Q: The target is 60S ribosome subunit biogenesis protein NIP7 homolog from Dictyostelium discoideum.

Target sequence: MRPMTEEESKTFFEKLIKFIGKNVTLLIQRKDEPYCFRIQKNKVYYVSEELMKRSQNIPREGLCSLGTCFGRFTKTGKFKLNITCLDYLAQYAKYKVWVKPSSEMSWMYGNNLLKAGLGRITEDTPANQGVVLFSMNDVPIGFGVTSKSTHECRKLDPQALVVYHYGDVGEYLRDEDIM

Starting nanobody, numbered sequentially: AVQLQASGGGFVQPGGSLRLSCAASGFTPYSLSSGWFRQAPGKEREFVSAINLITDDTYYADSVKGRFTISRDNSKNTVYLQMNSLRAEDTATYYCARSLELLDSPNPSESDFSVWGQGTQVTVSS

Co-folded model of the target and the binder:
């Protein structure tokens, strides 16, 4: 694993801040122990600095298993977040959406969220905003990007799109992009 | 350790221009913002300009808006401050800084920046 370049860091953090905004500083400057972002084979991992030091005798393939994969760079140079970072997104995201039980399976099959499936949304959520989606029982089930703001959602037709699908916990079962 | 080197200061007549450079040497892990501050003799250090290194959003003190432009060159790990239409009141020591925080306010504080360069003197006199 190596440090990201300045260009890689910009692209990665540009995607990440879409979901967690200023809370990105809490990942970089943890209060409990030092962590860092490392890249290997176009994938970005969030790993403990202390654990990396203690595992210096472990083959580099094993070092990838010590951290959380946040996602990967595509061939076009964009960054795609992976579902494996969902717990960090859920912990730090300011903007959240709750999905009605009737729409949870549709979301888990990769479909966008429609107004009819919208249970709750955080106050003053902008359009084109990264959000974490939760069940009505407050369990994280994925992440996506809003099509409409909170205000706009109030009067939408039930078939109107409200959140674009980016990732869901069903990806663990399908083994997609999982390290 | 990261060091910031500010350069490009000097003597200039009113209405003239200068371009300040802030080059980072060593590893600069996760700098999310960069900024310029200045301090005139007998005054407190004041905010001049900042750039969010992730979004490229720029911020300016009211006193310099329209005259100063902050920019960056990722290939050289360098941030620039282009200063046009200089006035006597722009005379100060200019300091560059970097932050681990995303700056999304037009009024960043000195305390938002954790790494500071040595100053470069700008003198504007008739």
């Amino acid at each position: 694993m190596r440090p990201m370049t300045e260009e890689e860091s910009k692209t990665f953090f540009e995607k990440l801040i879409k979901f967690i905004g200023k809370n990105v500083t809490l990942l970089i400057q943890r209060k409990d122990e030092p962590y860092c972002f490392r890249i290997q084979k176009n994938k970005v991992y969030y790993v403990s600095e202390e654990l990396m030091k203690r595992s210096q005798n472990i083959p580099r393939e094993g070092l990838c298993s010590l951290g959380t994969c946040f996602g990967r760079f595509t061939k076009t140079g964009k960054f795609k977040l992976n579902i494996t970072c969902l717990d960090y997104l859920a912990q730090y995201a300011k903007y959240k959406v709750w999905v009605k039980p009737s729409s949870e399976m549709s979301w888990m099959y990769g479909n966008n969220l429609l107004k009819a499936g919208l249970g709750r949304i955080t106050e003053d959520t902008p359009a084109n905003q990264g959000v974490v989606l939760f069940s009505m029982n407050d369990v994280p089930i994925g992440f996506g990007v809003t099509s409409k703001s909170t205000h706009e959602c109030r009067k939408l037709d039930p078939q109107a799109l409200v959140v674009y699908h980016y990732g869901d916990v069903g990806e663990y079962l399908r083994d997609e992009d999982i390290m | 350790a990261v060091q910031l080197q500010a350069s490009g200061g000097g003597f200039v007549q009113p209405g003239g221009s200068l371009r300040l450079s802030c080059a980072a040497s060593g590893f600069t892990p996760y700098s999310l913002s960069s900024g310029w501050f200045r301090q005139a003799p007998g005054k407190e250090r004041e905010f001049v300009s900042a750039i969010n290194l992730i979004t490229d959003d720029t911020y300016y003190a009211d006193s310099v808006k329209g005259r100063f432009t902050i920019s960056r060159d990722n290939s050289k790990n360098t941030v620039y401050l282009q200063m046009n239409s200089l006035r006597a009141e722009d005379t100060a020591t200019y300091y560059c800084a970097r932050s681990l925080e995303l700056l999304d306010s037009p009024n960043p504080s000195e305390s938002d920046f954790s790494v500071w360069g040595q100053g470069t003197q700008v003198t504007v006199s008739s």

A: Every structure and outcome here is predicted, and none comes from a measurement.

Q: Binder Leu53 grazes target Lys10, and binder Asp56 forms a salt bridge with it. Does L53H/D56Q, in CDR2, damage binding?

A: It does; predicted binding suffers, so the starting design remains the incumbent. The variant has no reliable pose to inspect. Neutralizing Asp56 may cost the attraction to Lys10, though the histidine could also contribute.

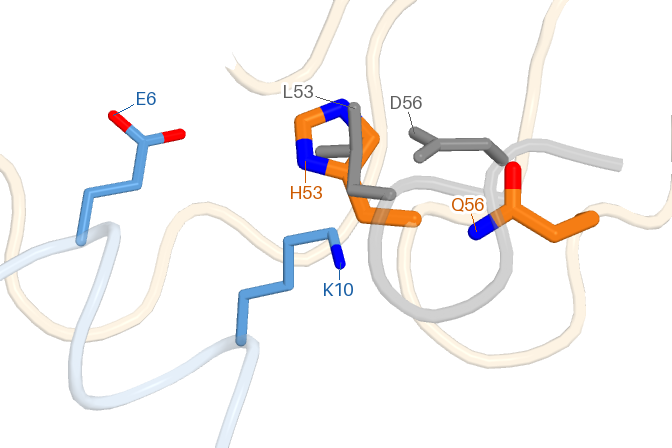
L53H/D56Q near target Glu6 and Lys10, with old side chains gray, new ones orange and target residues blue. Throughout, dashed lines are the polar contacts of just the one model drawn; a bond that most other predictions lack is treated as absent in the text.

Q: Binder Ile54 rests against target Phe13, Glu14 and Ile17, its backbone hydrogen-bonded to Lys10. Binder Arg98 pairs with target Glu6. Does I54W/R98Q make the binder stick better?

A: No, it makes predicted binding worse, and the new contacts are uncertain. Tryptophan may be too bulky against that helix, while glutamine cannot form arginine's salt bridge.

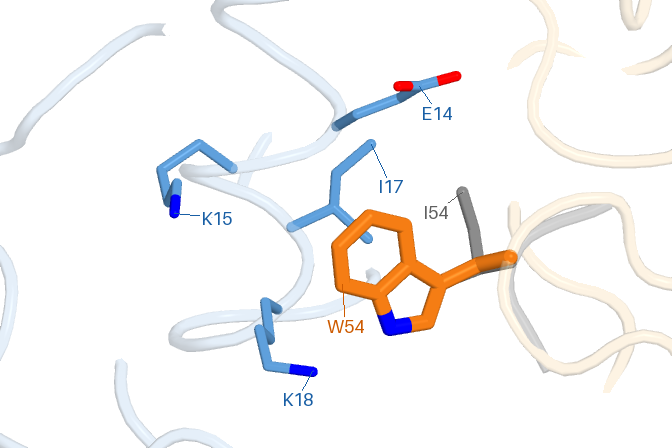
I54W with target Glu14, Lys15, Ile17 and Lys18, the old binder overlaid on the new pose.

Q: Binder Tyr30 contacts target Phe13, Ile28 and Phe37 and hydrogen-bonds to the Phe37 backbone. Binder Asp104 salt-bridges to target Lys22. True or false: Y30M/D104Y would outperform the incumbent.

A: False, it is expected to underperform. No dependable pose emerges, but the substitutions remove a hydrogen-bonding hydroxyl and a paired charge, and either could matter.

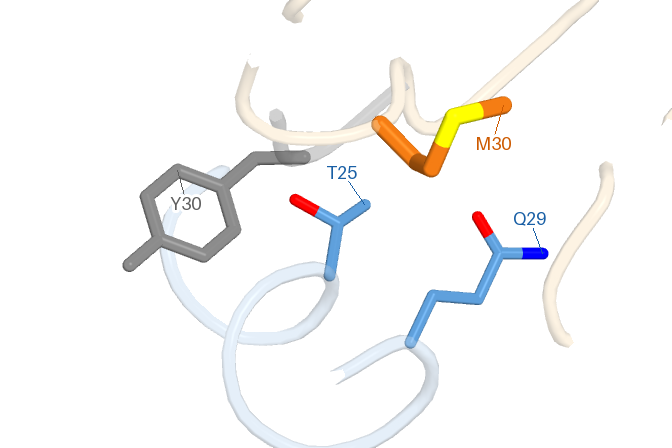
Y30M with target Thr25 and Gln29, the old binder overlaid on the new pose.

Q: Binder Thr55 brushes target Ile17, next to the bridge from binder Asp56 to target Lys10. Should T55W/D56Y be considered a downgrade?

A: Yes, a predicted downgrade, with the binder's placement unresolved. Two large aromatics are plausibly a poor exchange for an acid facing a lysine.

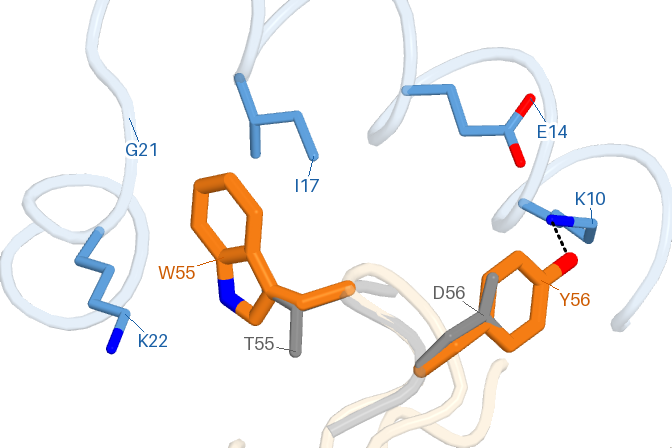
T55W/D56Y with target Lys10, Glu14 and Ile17, the old binder overlaid on the new pose.

Q: Y30F removes only the hydroxyl through which binder Tyr30 bonds to target Phe37. Which binds more strongly, variant or incumbent?

A: The incumbent, by prediction. The variant cannot be placed with confidence, which suggests that the ring alone is insufficient in this design and the hydrogen bond helps seat CDR1.

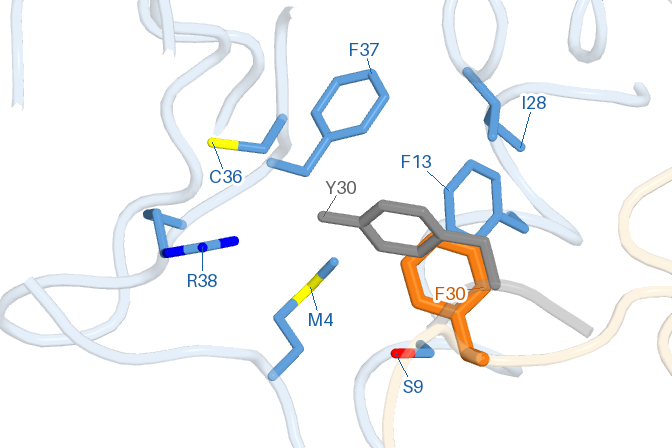
Y30F amid target Phe13, Ile28, Cys36 and Phe37.

Q: Binder Ile54 sits on the target helix carrying Phe13, and binder Glu101 in CDR3 just reaches target Thr25. I54V/E101L: gain, loss, or wash?

A: A large predicted gain, making this the incumbent. Val54 keeps isoleucine's contacts, and Leu101 lightly touches target Thr25 and Gln29, so the contacts hardly explain it. A better fit at 54 or removal of the charge at 101 could contribute.

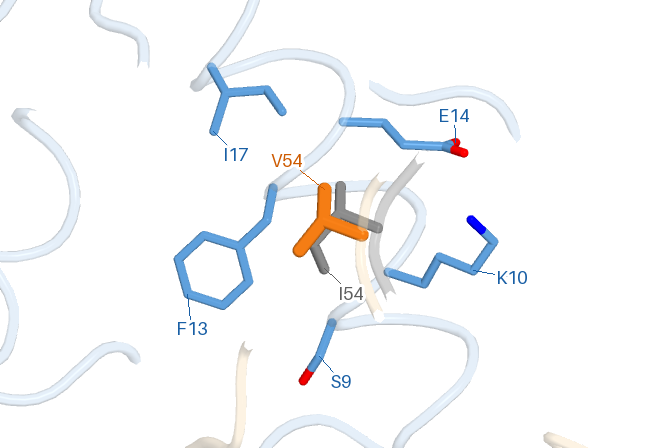
I54V against target Lys10, Phe13, Glu14 and Ile17.

Q: Binder Phe27 leans on target Pro3, and binder Val54 on target Phe13, Glu14 and Ile17. Assess whether F27I/V54W damages binding.

A: It does; modelled binding suffers badly, leaving no trustworthy pose. Both variants with Trp54 fare poorly, consistent with crowding, although neither isolates it.

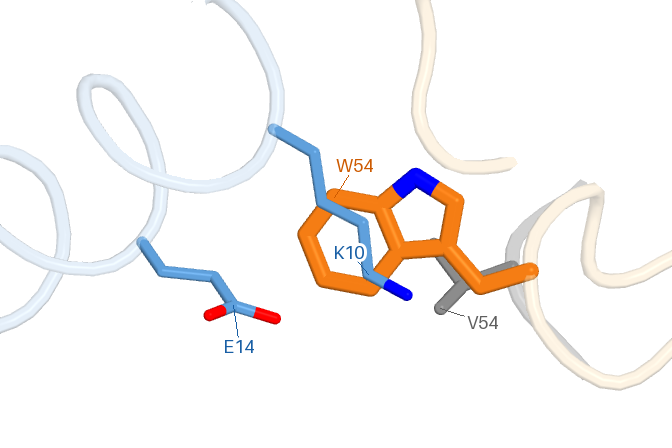
V54W with target Lys10 and Glu14, the old binder overlaid on the new pose.

Q: Binder Tyr30 and Leu32 share target Phe13 and Ile28, with the tyrosine also bonded to Phe37. Does Y30N/L32F improve binding?

A: No, predicted binding is far worse, and the geometry is unclear. Asparagine may cover this hydrophobic patch poorly, or phenylalanine may overfill leucine's space.

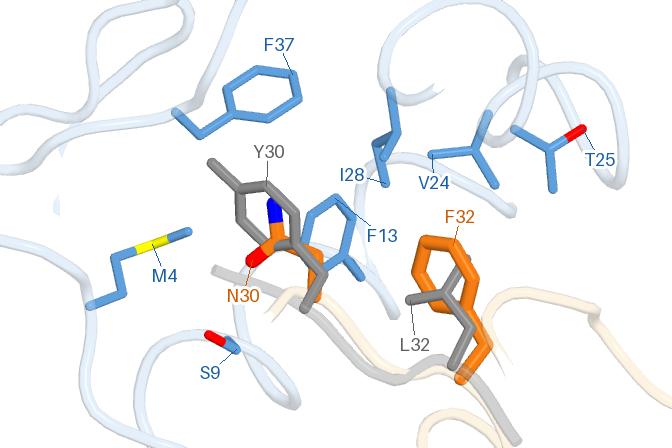
Y30N/L32F near target Phe13, Val24, Ile28 and Phe37.

Q: Y30M/V54N changes the binder residues lying against target Phe37 and Ile17, respectively, both of which also meet Phe13. True or false: it would outperform the incumbent.

A: False, it is predicted to fall far short, with no reliable pose. Methionine lacks the hydroxyl, and asparagine may pay to shed water against a largely nonpolar surface.

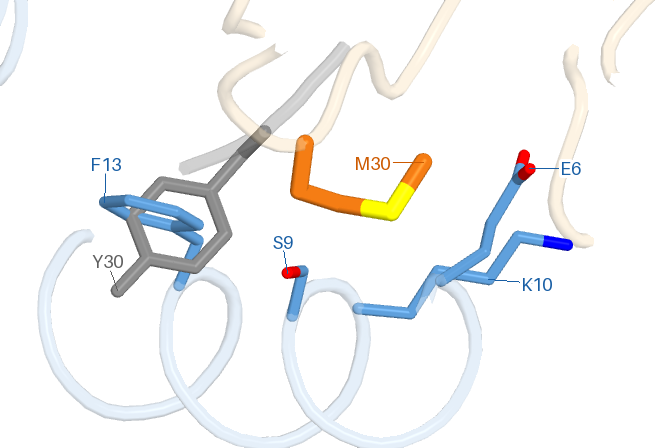
Y30M with target Glu6, Ser9, Lys10 and Phe13, the old binder overlaid on the new pose.

Q: Binder Leu100 in CDR3 contacts target Gln29 and makes a backbone hydrogen bond to target Thr25. Is L100Q a downgrade?

A: No, a predicted upgrade, and it joins the incumbent. Gln100 lies against target Ile28 and Gln29 and hydrogen-bonds to the latter. The Thr25 bond goes, as does a contact between binder Leu102 and target Val24. An amide probably suits this polar rim of the hydrophobic patch.

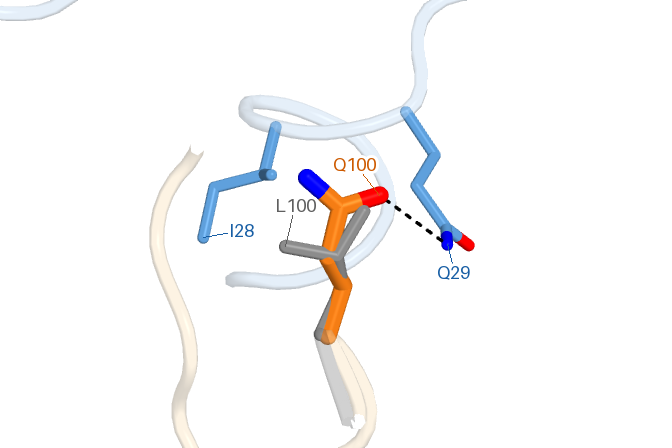
L100Q beside target Ile28 and Gln29.

Q: Q100Y replaces that glutamine, with its packing and its bond to target Gln29. Which binds more strongly, variant or incumbent?

A: Neither; they look equivalent in the predictions, so Gln100 stays. Tyr100 keeps the packing and trades the Gln29 bond for a backbone bond to target Thr25. Binder Phe27 and Leu102 gain contacts with target Glu6 and Val24, respectively, while binder Tyr30 stops packing against target Phe37. These shifts may cancel.

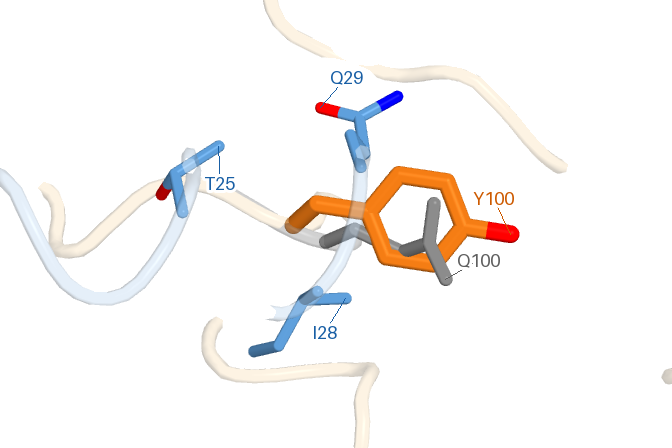
Q100Y beside target Thr25, Ile28 and Gln29.

Q: Binder Thr55 only skims target Ile17, and binder Glu110 has no lasting target contact. T55Q/E110P: gain, loss, or wash?

A: A computed loss. Gln55 settles against Ile17, binder Thr28 gains a backbone bond to target Glu6, and binder Leu102 meets target Val24, but binder Asp56 loses its bridge to target Lys10. That may outweigh the gains, or proline may strain CDR3.

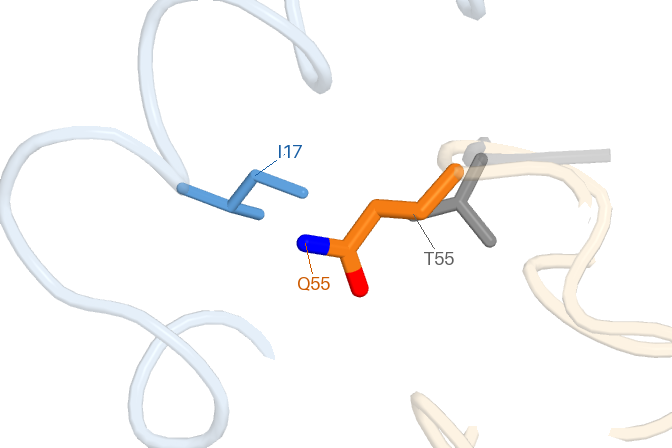
T55Q beside target Ile17.

Q: Binder Leu32 in CDR1 nestles against target Phe13 and Ile28. Does L32Y damage binding?

A: It does; predicted binding drops sharply, and no convincing pose remains. With only one substitution, the likely reading is that this hydrophobic spot cannot accommodate a larger, polar-tipped ring.

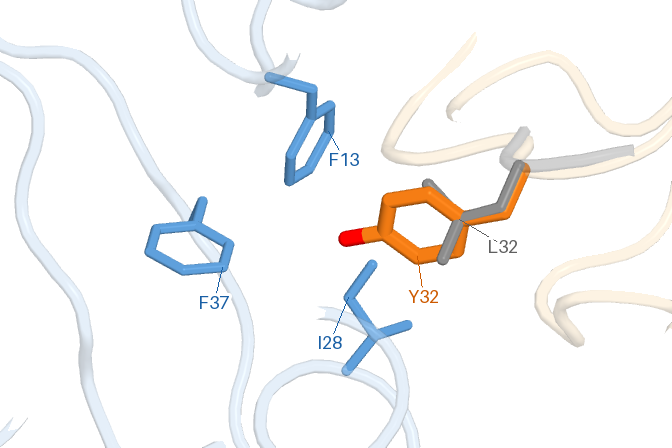
L32Y with target Phe13, Ile28 and Phe37, the old binder overlaid on the new pose.

Q: Neither binder Pro29 in CDR1 nor Ser114 in CDR3 steadily touches the target. Does P29S/S114N make the binder stick better?

A: Yes, predicted binding improves slightly, and both substitutions enter the incumbent. Neither new residue makes a steady contact, so the interface offers no direct explanation. An effect on loop shape is possible.

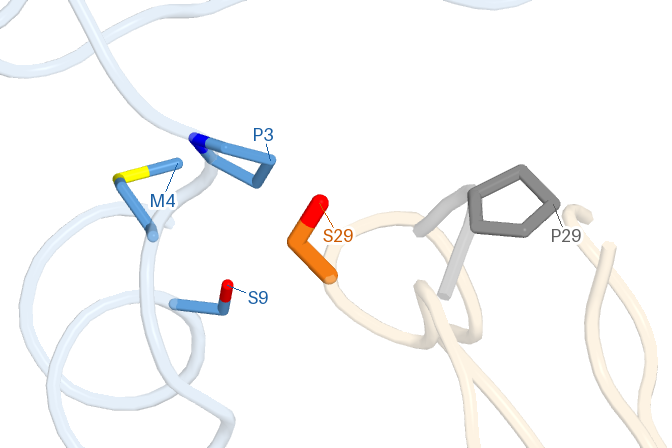
P29S with target Pro3, Met4 and Ser9, the old binder overlaid on the new pose.

Q: Binder Thr28 grazes target Glu6, while binder Asp56 pairs with target Lys10. True or false: T28H/D56R would outperform the incumbent.

A: False, it is expected to do far worse. The pose is uncertain, but arginine would turn attraction to Lys10 into repulsion. The histidine's share is unknown.

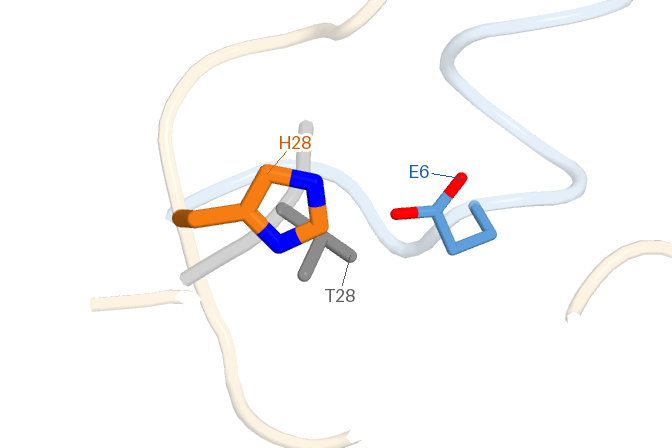
T28H near target Glu6.

Q: Binder Arg98 in CDR3 forms a salt bridge with target Glu6. Should R98Y count as a downgrade?

A: Yes, a large predicted downgrade. Tyr98 has no stable target contact, and binder Val54 loses target Ile17. In the binder framework, Arg72 now bridges to Glu6, and Asn77 swaps packing against it for a backbone hydrogen bond. These apparently cannot replace the charge pair from position 98.

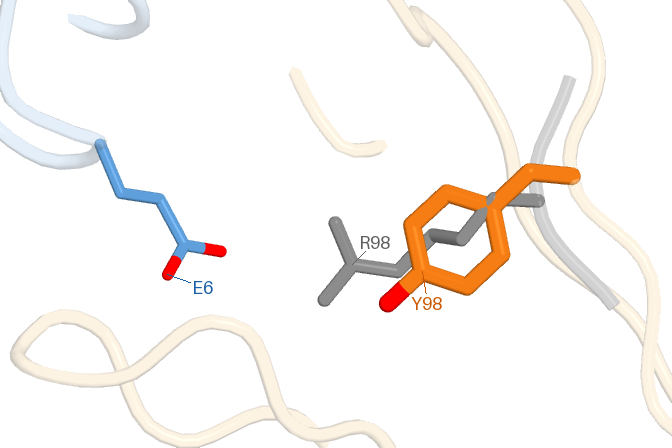
R98Y near target Glu6.

Q: Binder Tyr30 now contacts target Ile28, Cys36 and Phe37, still bonding to the Phe37 backbone, and binder Gln100 engages target Ile28 and Gln29. Which binds more strongly, Y30S/Q100T or the incumbent?

A: Neither; predicted binding is about equal, and the incumbent stays. Ser30 merely brushes Ile28, while Thr100 keeps glutamine's contacts and adds a backbone bond to target Thr25. Binder Phe27, Leu32 and Arg72 pick up target Cys36, Val24 and Glu6, respectively. Those gains may compensate, so tyrosine appears replaceable in some settings.

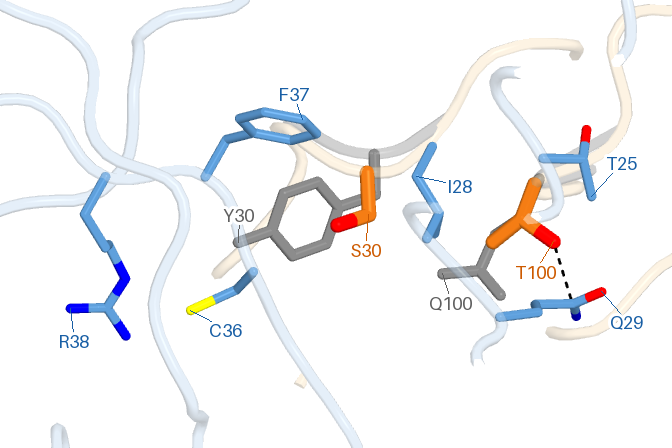
Y30S/Q100T near target Thr25, Ile28, Gln29 and Phe37.

Q: Binder Ser29 has no steady partner, and binder Asp104 lies against target Lys22 in a salt bridge. S29L/D104S: gain, loss, or wash?

A: A large predicted loss. Leu29 just reaches target Ile28 and Ser104 lets go of the target, although binder Arg72 gains a bridge to target Glu6. Losing the Lys22 pairing is a plausible cause, but it is not isolated.

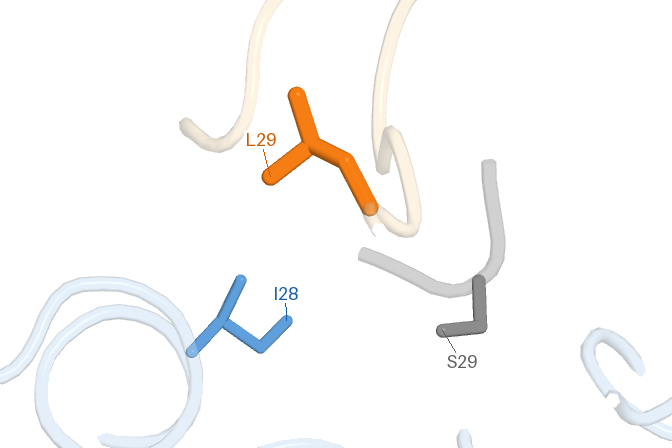
S29L with target Ile28, the old binder overlaid on the new pose.

Q: Binder Leu101 now rests on target Thr25, while binder Ser29 remains unengaged. Assess whether S29F/L101G damages binding.

A: It does; computed binding suffers greatly. Phe29 finds no steady partner, and Gly101 only skims target Thr25 and Gln29. Binder Phe27 slides from target Pro3 to Met4, Thr5 and Glu6, and the bridge to target Lys10 and hydrogen bond to Gln29 both disappear. Glycine may loosen CDR3, or phenylalanine may shift CDR1.

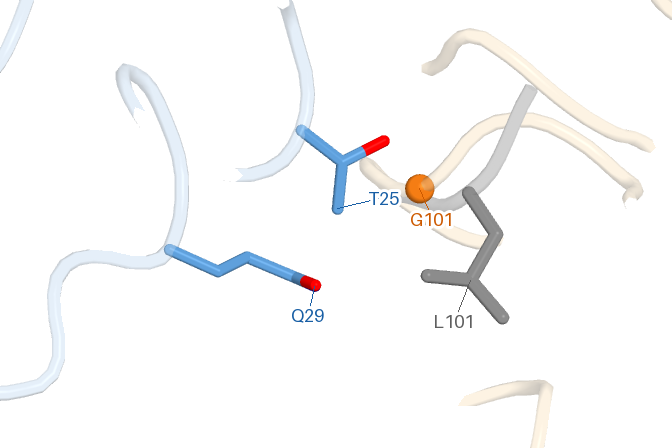
L101G near target Thr25 and Gln29.

Q: Which design comes out best overall?

A: The one carrying P29S/I54V/L100Q/E101L/S114N. It is predicted to bind far better than the start, with moderate confidence in its modelled interface.

Final sequence: AVQLQASGGGFVQPGGSLRLSCAASGFTSYSLSSGWFRQAPGKEREFVSAINLVTDDTYYADSVKGRFTISRDNSKNTVYLQMNSLRAEDTATYYCARSQLLLDSPNPSESDFNVWGQGTQVTVSS

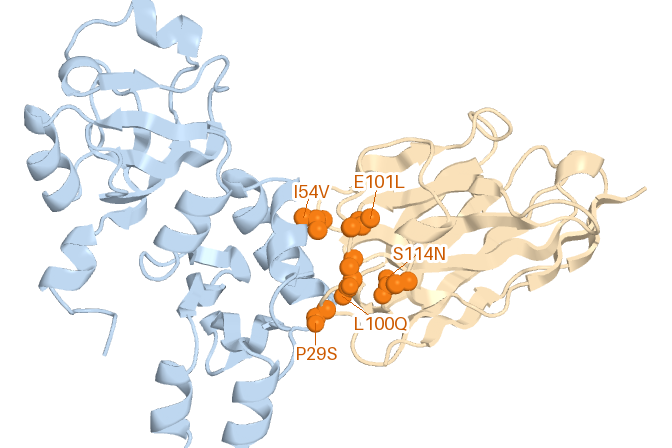
The final complex, with the target pale blue, the binder pale orange and side chains that differ from the start as orange spheres.

Q: What does this target want from a binder?

A: The predictions favor modest aliphatic side chains on its hydrophobic patch: binder Leu32 against target Phe13 and Ile28, and binder Val54 against target Phe13 and Ile17. Binder Leu101 covers target Thr25, though its benefit cannot be separated from Val54's.

Around that patch they favor complementary charges: binder Arg98 for target Glu6, binder Asp56 for target Lys10, and binder Asp104 for target Lys22. Only Arg98 is tested alone, so the case for the acids is less direct.

At binder position 100 they favor glutamine over leucine beside target Gln29, with tyrosine about as good. At binder position 30 they favor tyrosine, bonded to the target Phe37 backbone, over phenylalanine, although serine ties when accompanied by Thr100.

They argue against large aromatics at binder positions 32 and 54, most directly at 32, against removing or reversing the paired charges, and, more tentatively, against glycine at 101.